Designing a nanobody against a bacterial HEPN domain protein

The target is a bacterial HEPN domain-containing protein, possibly just one domain of it. Its site is mostly helical, with aromatic and charged side chains next to a proline-rich loop at the end of the chain.

Target sequence: MDAKRSLVRNWIMKARRDLLSAKKLARGKELYLDTAIYHCQQLAEKVIKGWLVYNDIPFSKTHDLRLLVALAAETETRFNEWLDAAEQITPYATAYRYPGEVLEPTEEEYQKVFKAAVDFYGFVCSLLPPELTVP

Starting nanobody: QVQLQESGGGLVQPGGSLRLSCAASGRISGINVGSWFRQAPGKEREFVATAIFSSGMIFYADSVQGRFTVSRDNAKNTVYLQMNSLKPEDTAVYYCAIQAWDYDYDLTHYWGQGTQVTVSS

Predicted starting complex, target first:
Amino acid sequence: MDAKRSLVRNWIMKARRDLLSAKKLARGKELYLDTAIYHCQQLAEKVIKGWLVYNDIPFSKTHDLRLLVALAAETETRFNEWLDAAEQITPYATAYRYPGEVLEPTEEEYQKVFKAAVDFYGFVCSLLPPELTVP
Amino acid sequence: QVQLQESGGGLVQPGGSLRLSCAASGRISGINVGSWFRQAPGKEREFVATAIFSSGMIFYADSVQGRFTVSRDNAKNTVYLQMNSLKPEDTAVYYCAIQAWDYDYDLTHYWGQGTQVTVSS
Repeated sequence: MDAKRSLVRNWIMKARRDLLSAKKLARGKELYLDTAIYHCQQLAEKVIKGWLVYNDIPFSKTHDLRLLVALAAETETRFNEWLDAAEQITPYATAYRYPGEVLEPTEEEYQKVFKAAVDFYGFVCSLLPPELTVP
Repeated sequence: QVQLQESGGGLVQPGGSLRLSCAASGRISGINVGSWFRQAPGKEREFVATAIFSSGMIFYADSVQGRFTVSRDNAKNTVYLQMNSLKPEDTAVYYCAIQAWDYDYDLTHYWGQGTQVTVSS
């Protein structure tokens, strides 16, 4: 596997680790939904960055999925269908991570964001060679 | 281990139809995404279609829009590609890929070996 393909695969695998982390944090006796929902945003950010690398599209250091999705849509117009999801997920790069925001997300809020992030991950992976999306 | 078995390929005349099946064998609890790629001789593998079944979003390559349809049968753990109005340029090896939940609630990707579709008079 060449260097670019290895880098892309690493981005996708890191995204997968965020997905699995969110699931672990959102189940069991104690729920850590504030941290779990952050991983949903990280999952979406990393998977689209992997796709951008695969397509040789440079991107700035940002957590803003709206910018990343809009950038991707310049090459792959199907990304336009994900702008609402990007808007939905982007706040969780920071939302429950620091003092001042007292409340955790509800389980309903978490589940909506998790579903959007997982669906986005599935869509983006479907645009990549399958060998780059498996462990 | 989950394995994908593709079937339904073959030789067909222009204007004809084929239905490709992609059956997952093994323990999966649900298919979240089903997608199809194809690769013609001397060409790069290209996107054909993907369906995000949980959201109902379905995407097609421009070259197949209106002619191809993706669907699934969850009871059979199978994804389908219905191909109508086939043209010689549809000739390729067609690959299925799925993203599925297993019974341990892991989300994993699988792909098949490919099935040949040849559209020729």

All structures and outcomes here are computed predictions, and none has been confirmed by experiment. Numbering runs sequentially along each chain, without an antibody scheme, and residues belong to the binder unless marked as the target's.

What comes of leucine in place of Gln99 and tyrosine in place of His109, both in CDR3? The candidate ranks higher and becomes the running best. Gln99 only grazes target Tyr121, whereas leucine packs against it, plausibly a better match for an aromatic ring. Tyr109 keeps the contact with target Cys125 and adds a hydrogen bond to the backbone of target Gly122. Either edit could be responsible.

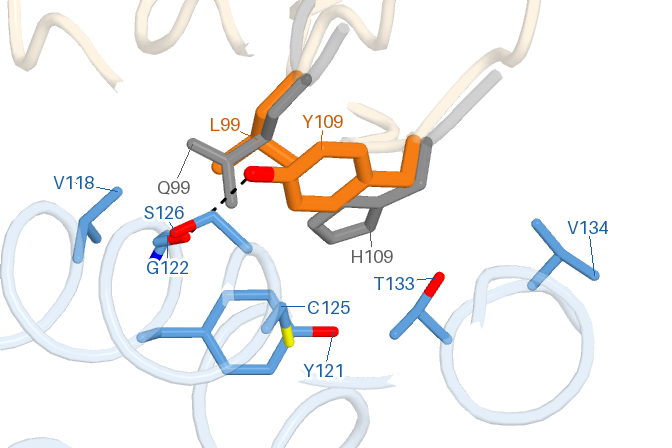
Leucine in place of Gln99 and tyrosine in place of His109 near target Tyr121, Gly122 and Cys125, with old side chains gray, new ones orange and target residues blue. Throughout, dashed lines are the polar contacts of just the one model drawn; the text goes by what most predictions agree on, which may be fewer bonds.

How about glutamate in place of Asn32 and Tyr105, tyrosine in place of Phe59 and glutamine in place of Tyr109? The set is predicted to be very harmful, and the binder cannot be placed reliably. In the running best, Phe59 of CDR2 lies against target Arg78, Glu81, Trp82 and Phe123. An added hydroxyl may suit that patch poorly, though the other edits are suspects too.

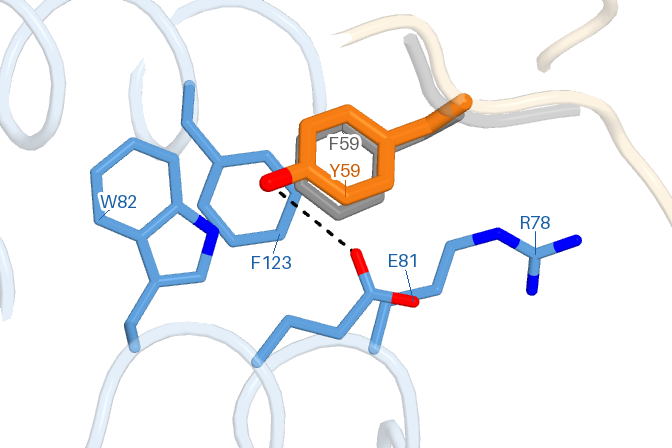
Tyrosine in place of Phe59, with target Arg78, Glu81, Trp82 and Phe123.

Where does a candidate land with histidine in place of Phe59, tyrosine in place of Trp101 and arginine in place of Tyr109? It ranks far lower, with no dependable binding geometry. Histidine is more polar than Phe59, and tyrosine offers less surface than Trp101 presents to target Lys23 and Phe114, so lost packing is one possible cause.

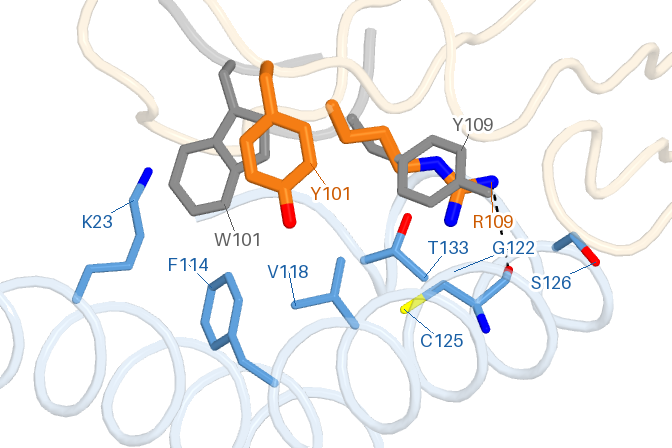
Arginine in place of Tyr109 and tyrosine in place of Trp101, with target Lys23, Phe114 and Cys125.

What follows from tryptophan in place of both Phe59 and Tyr105? By the model, this candidate is less likely to bind. Both larger rings keep their partners, which for position 105 are target Lys23 and Arg27. Elsewhere, Thr50 loses its hydrogen bond and packing with target Ser126, suggesting that the extra bulk shifts CDR2.

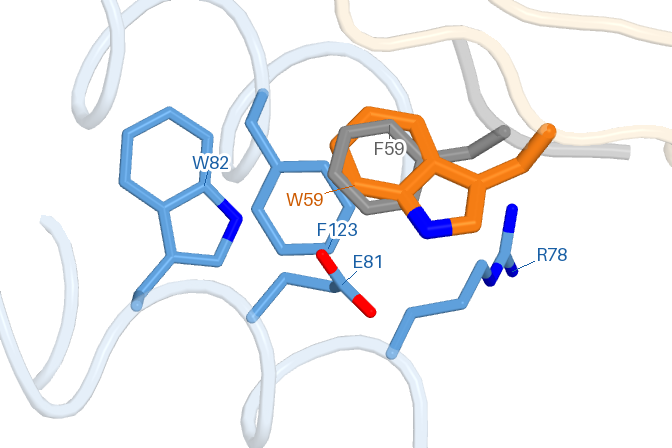
Tryptophan in place of Phe59, beside target Arg78, Trp82 and Phe123.

What happens with phenylalanine in place of Val33 and Tyr109, arginine in place of Tyr105 and glutamine in place of Leu107? The candidate ranks far lower and its placement is uncertain. Val33 in CDR1 sits against target Gly122, where a ring may not fit. The edits also remove the hydroxyl of Tyr109 and the nonpolar side chain resting on target Leu19.

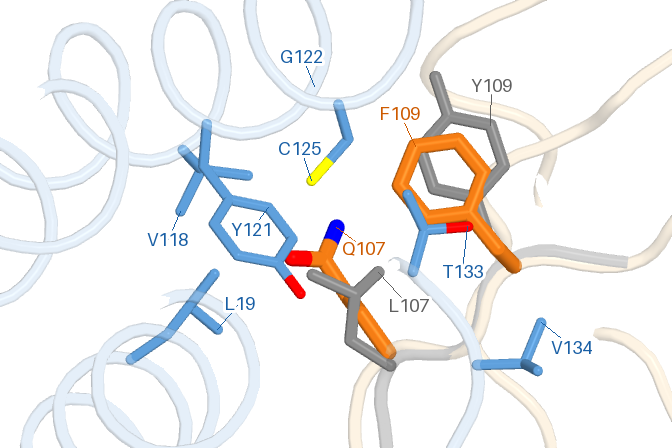
Phenylalanine in place of Tyr109 and glutamine in place of Leu107, overlaid on the earlier pose near target Leu19, Gly122 and Cys125.

How does the design fare with isoleucine in place of Thr50 and threonine in place of Tyr109? The pair is predicted to be harmless but brings no clear gain, so it is not kept. Ile50 trades a hydrogen bond to target Ser126 for wider packing across target Phe123, Ser126 and Leu127. Thr109 touches target Val134 instead of target Gly122 and Cys125. Gains and losses may cancel.

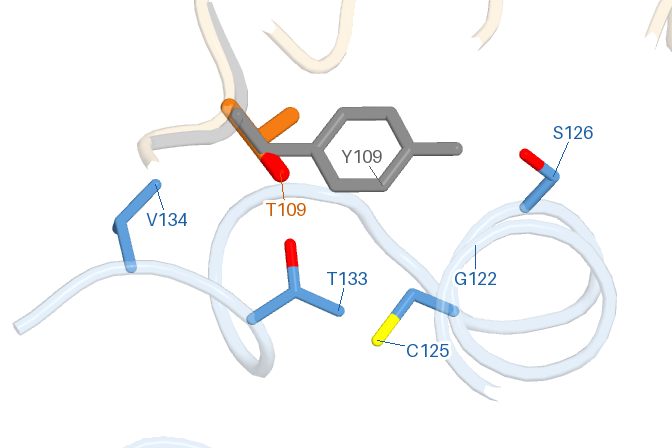
Threonine in place of Tyr109, with target Gly122, Cys125 and Val134.

What about phenylalanine in place of Ser35, leucine in place of Thr50 and glycine in place of Trp101? The model finds binding far less likely and settles on no trustworthy arrangement. Ser35 and Thr50 both face target Ser126, so enlarging them together may crowd it. Glycine also removes the ring that meets target Lys23 and Phe114.

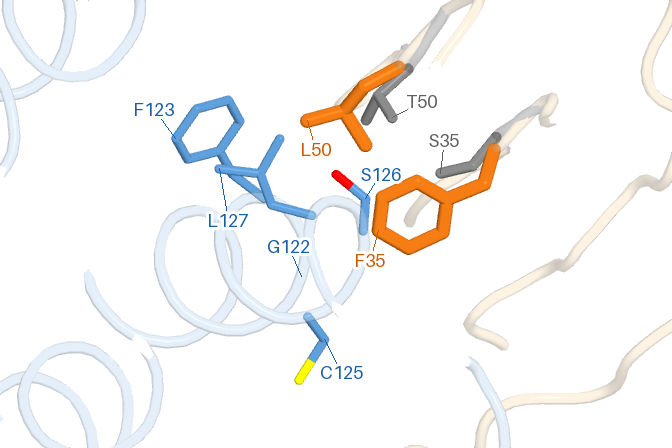
Phenylalanine in place of Ser35 and leucine in place of Thr50, overlaid on the earlier pose around target Ser126.

What is the effect of aspartate in place of Thr50 and tyrosine in place of Asp106? It is predicted to be very harmful. Asp50 still hydrogen-bonds to target Ser126, but putting a charge in this packed region is probably costly. In CDR3, Tyr106 rests on target Leu20 and gives up the aspartate's salt bridge to target Arg16.

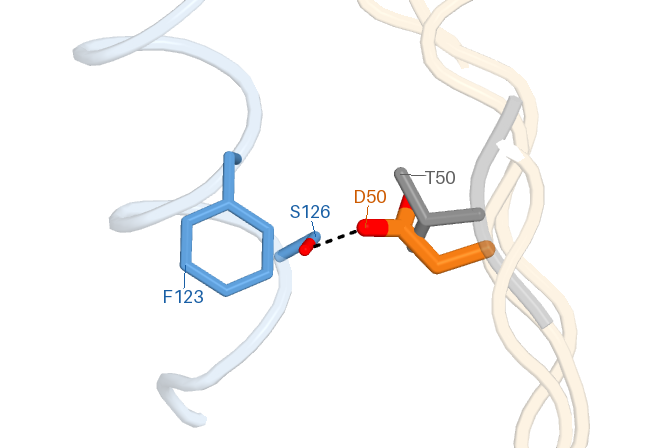
Aspartate in place of Thr50, with target Phe123 and Ser126.

How does a candidate rank with lysine in place of Ile52 and Phe59, arginine in place of Ser54 and valine in place of Tyr109? It ranks far lower, and no reliable complex emerges. Ile52 and Phe59 cover target Trp82 and Phe123, while Ser54 hydrogen-bonds to target Asp119. Nearby acidic residues might seem to invite positive charges, but lysines probably make poor covers for those rings.

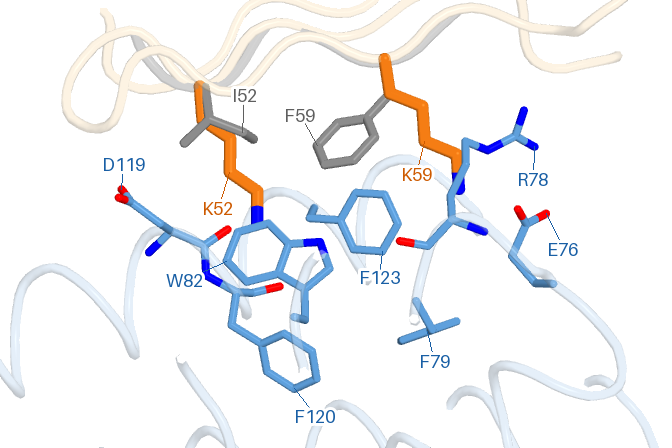
Lysine in place of Phe59 and Ile52, overlaid on the earlier pose near target Trp82, Asp119 and Phe123.

What about histidine in place of Asn32, glycine in place of Tyr105, leucine in place of Thr108 and arginine in place of Tyr109? Together they are predicted to be helpful, and all pass into the running best. His32 packs against target Val118, which asparagine only brushes, and hydrogen-bonds to target Asp119. Leu108 exchanges a hydrogen bond with target Arg16 for packing on target Pro135, while Gly105 gives up most of the tyrosine's contact. Arg109 reaches the terminal loop, lying against target Pro130 and hydrogen-bonding to target Thr133 and the backbone of target Cys125 and Leu128. Arginine's long reach and donor groups suit backbone carbonyls, although the same edit appears in an earlier losing set, so its companions matter.

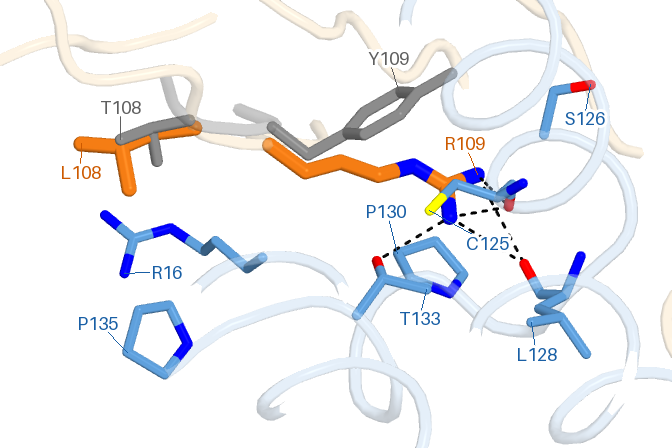
Arginine in place of Tyr109 and leucine in place of Thr108, with target Cys125, Leu128, Thr133 and Pro135.

What results from tyrosine in place of Ser54, histidine in place of Phe59, arginine in place of Leu99 and asparagine in place of Gly105? Binding is far less likely, by the model, and the geometry is too uncertain to read. The edits may disturb Ser54's hydrogen bond to target Asp119, Phe59's aromatic packing or Leu99's contact with target Tyr121.

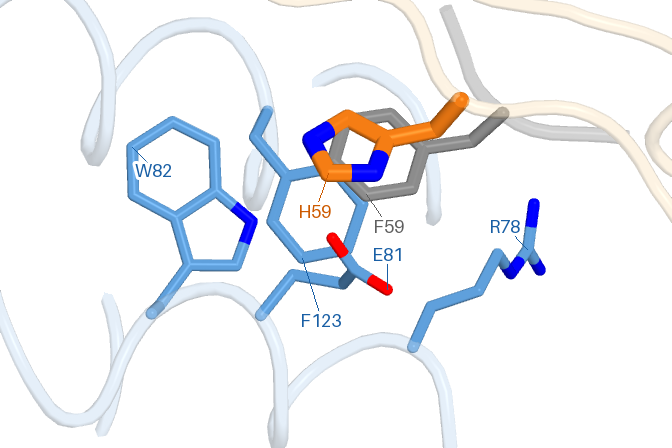
Histidine in place of Phe59, with target Arg78, Trp82 and Phe123.

How do threonine in place of Ser35 and Ile58 and arginine in place of Asp102 fare? The candidate ranks higher and takes over as the running best. With an extra methyl group, Thr35 in CDR1 packs against target Ser126, which serine hardly reaches, though Thr50 loses its hydrogen bond there. Positions 58 and 102 have no stable target contact before or after, so contacts do not explain their part. CDR3 also gains packing on target Leu19, Leu20 and Phe114.

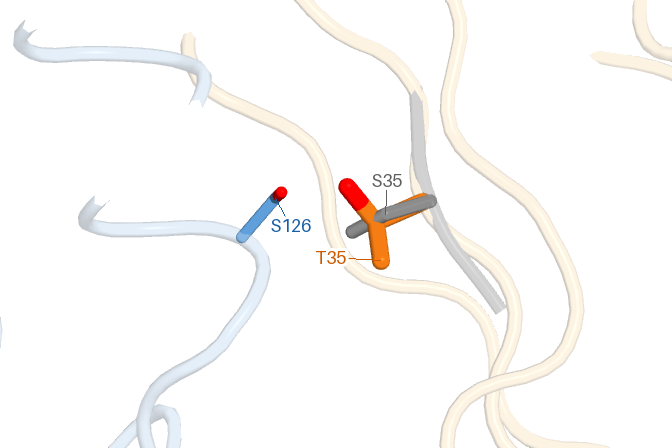
Threonine in place of Ser35, beside target Ser126.

What comes of alanine in place of Phe59, glycine in place of Ala97 and asparagine in place of Asp106? The combination is predicted to be harmful. Ala59 still touches target Arg78 but loses target Glu81, Trp82 and Phe123, and neutral Asn106 loses the salt bridge to target Arg16. Either loss seems more important than Ala97's faint contact with target Pro130.

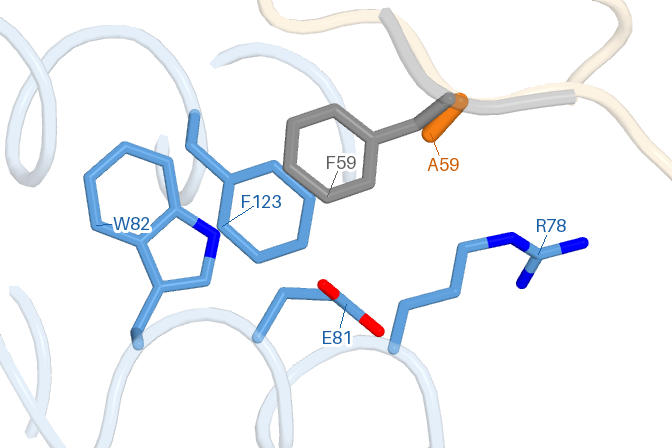
Alanine in place of Phe59, with target Arg78, Glu81, Trp82 and Phe123.

Where do tyrosine in place of Phe59, glutamate in place of Asp106, aspartate in place of Leu108 and valine in place of Arg109 leave the design? It ranks far lower. Tyr59 adds a hydrogen bond to target Trp82, and both acids form salt bridges with target Arg16. Valine, however, cannot make arginine's hydrogen bonds to the terminal loop, a loss that may outweigh the new polar contacts.

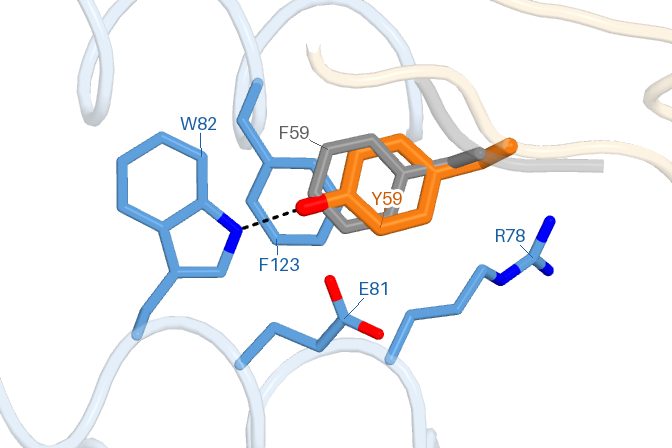
Tyrosine in place of Phe59, beside target Arg78, Trp82 and Phe123.

What happens with arginine in place of Leu99 and aspartate in place of Gly105? The model makes this candidate less likely to bind. Asp105 forms salt bridges with target Lys23 and Arg27, where glycine offers a backbone hydrogen bond to the lysine. Arg99 keeps contact with target Tyr121 and bonds to the terminal loop, but brings its positive charge close to target Arg16. That repulsion may be the greater effect.

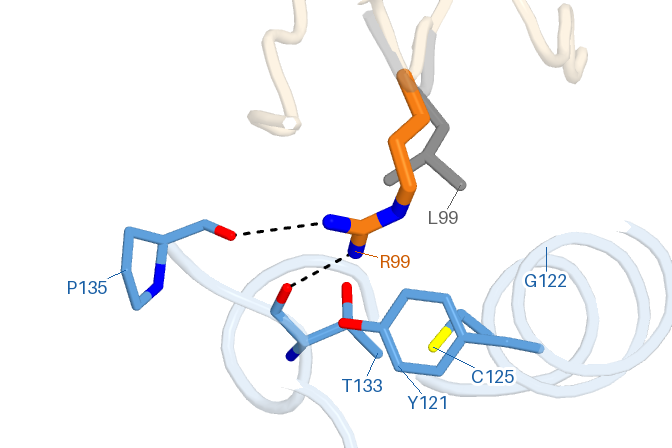
Arginine in place of Leu99, with target Tyr121, Thr133 and Pro135.

How about leucine in place of His32, arginine in place of Ile52 and threonine in place of Trp101? These edits are predicted to be very harmful, leaving no credible docking position. Leucine cannot make histidine's hydrogen bond to target Asp119, and arginine brings charge where Ile52 meets aromatic rings. Threonine is probably too small to span target Leu19, Lys23, Phe114 and Val118 as Trp101 does.

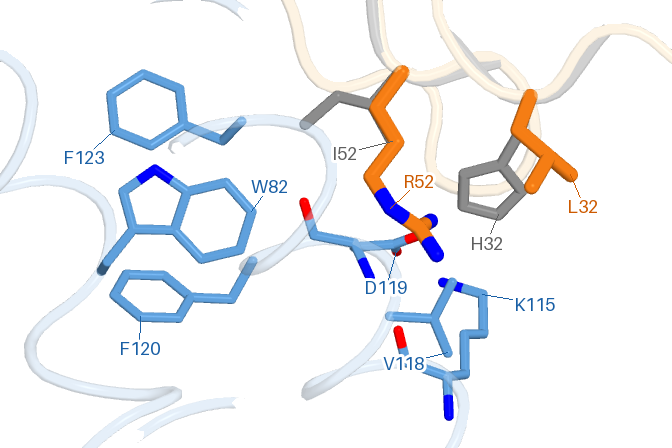
Arginine in place of Ile52 and leucine in place of His32, overlaid on the earlier pose near target Trp82, Val118 and Asp119.

What follows from isoleucine in place of Thr35, glutamine in place of Ser54, phenylalanine in place of Leu99 and arginine in place of Leu108? The candidate ranks far lower. Ile35 and Phe99 keep the old partners, and Gln54 retains the bond to target Asp119 while also reaching target Lys115. Arg108, however, sets a like charge beside target Arg16, where leucine packs. This may contribute, as may Phe47's lost contact with target Leu127.

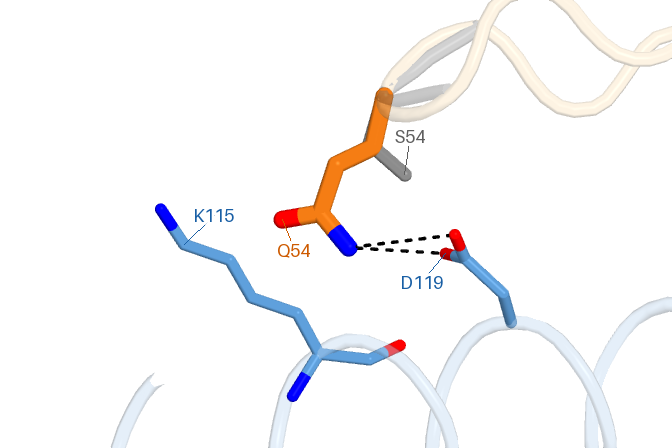
Glutamine in place of Ser54, with target Lys115 and Asp119.

What is the effect of glutamate in place of Asp106 and glutamine in place of Leu108? The pair is predicted to be harmful. Glu106 preserves the salt bridge to target Arg16 but leaves target Leu20, and Gln108 only skims target Arg16 and Pro135. Close packing appears to matter here alongside charge.

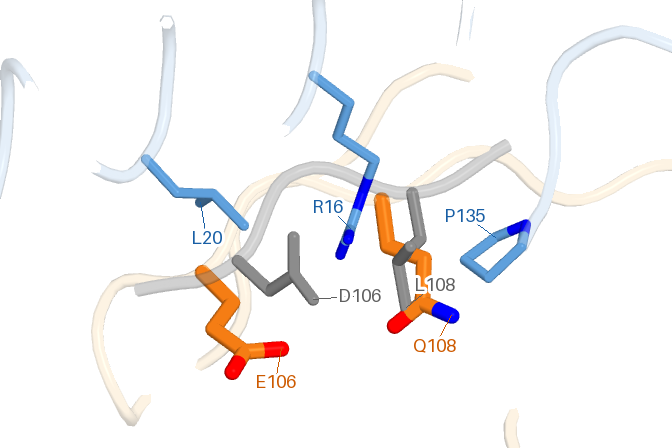
Glutamate in place of Asp106 and glutamine in place of Leu108, with target Arg16, Leu20 and Pro135.

The best design overall differs from the start by carrying His32, Thr35, Thr58, Leu99, Arg102, Gly105, Leu108 and Arg109. It ranks far higher than the starting nanobody, and its interface is predicted with confidence.

Final sequence: QVQLQESGGGLVQPGGSLRLSCAASGRISGIHVGTWFRQAPGKEREFVATAIFSSGMTFYADSVQGRFTVSRDNAKNTVYLQMNSLKPEDTAVYYCAILAWRYDGDLLRYWGQGTQVTVSS

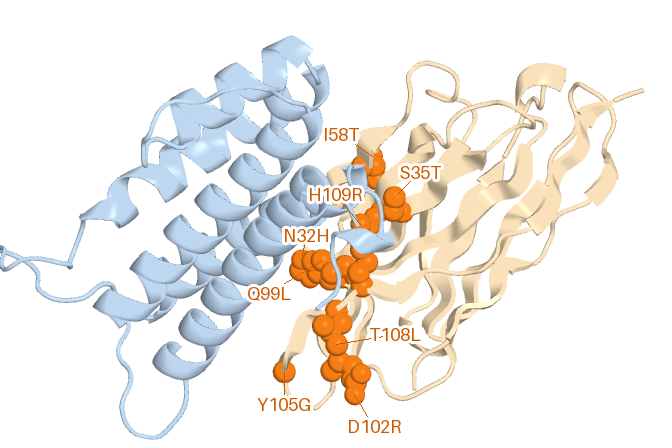
The whole final complex, with the target pale blue, the binder pale orange and side chains that differ from the start as orange spheres.

Because the edits come in groups, preferences at single positions are inferences. The predictions favor nonpolar cover for the target's rings: Phe59 and Ile52 on target Trp82 and Phe123, Leu99 and Leu107 on target Tyr121, Trp101 on target Phe114, and Leu108 on target Pro135. Compact Val33, Thr35 and Thr50 suit the close approach to target Gly122 and Ser126, while framework residues Phe37, Phe47 and Trp111 add packing nearby.

Around this core, the predictions favor well-placed polar partners: His32 and Ser54 for target Asp119, Asp106 for target Arg16, Arg45 for target Glu131, and Arg109 for the terminal loop. Every candidate that replaces Phe59, Trp101 or Asp106 ranks lower, so these are best left alone. The predictions also argue against large rings at positions 33 and 35, charges at 50, 52 and 59, and positive side chains at 99 or 108, beside target Arg16.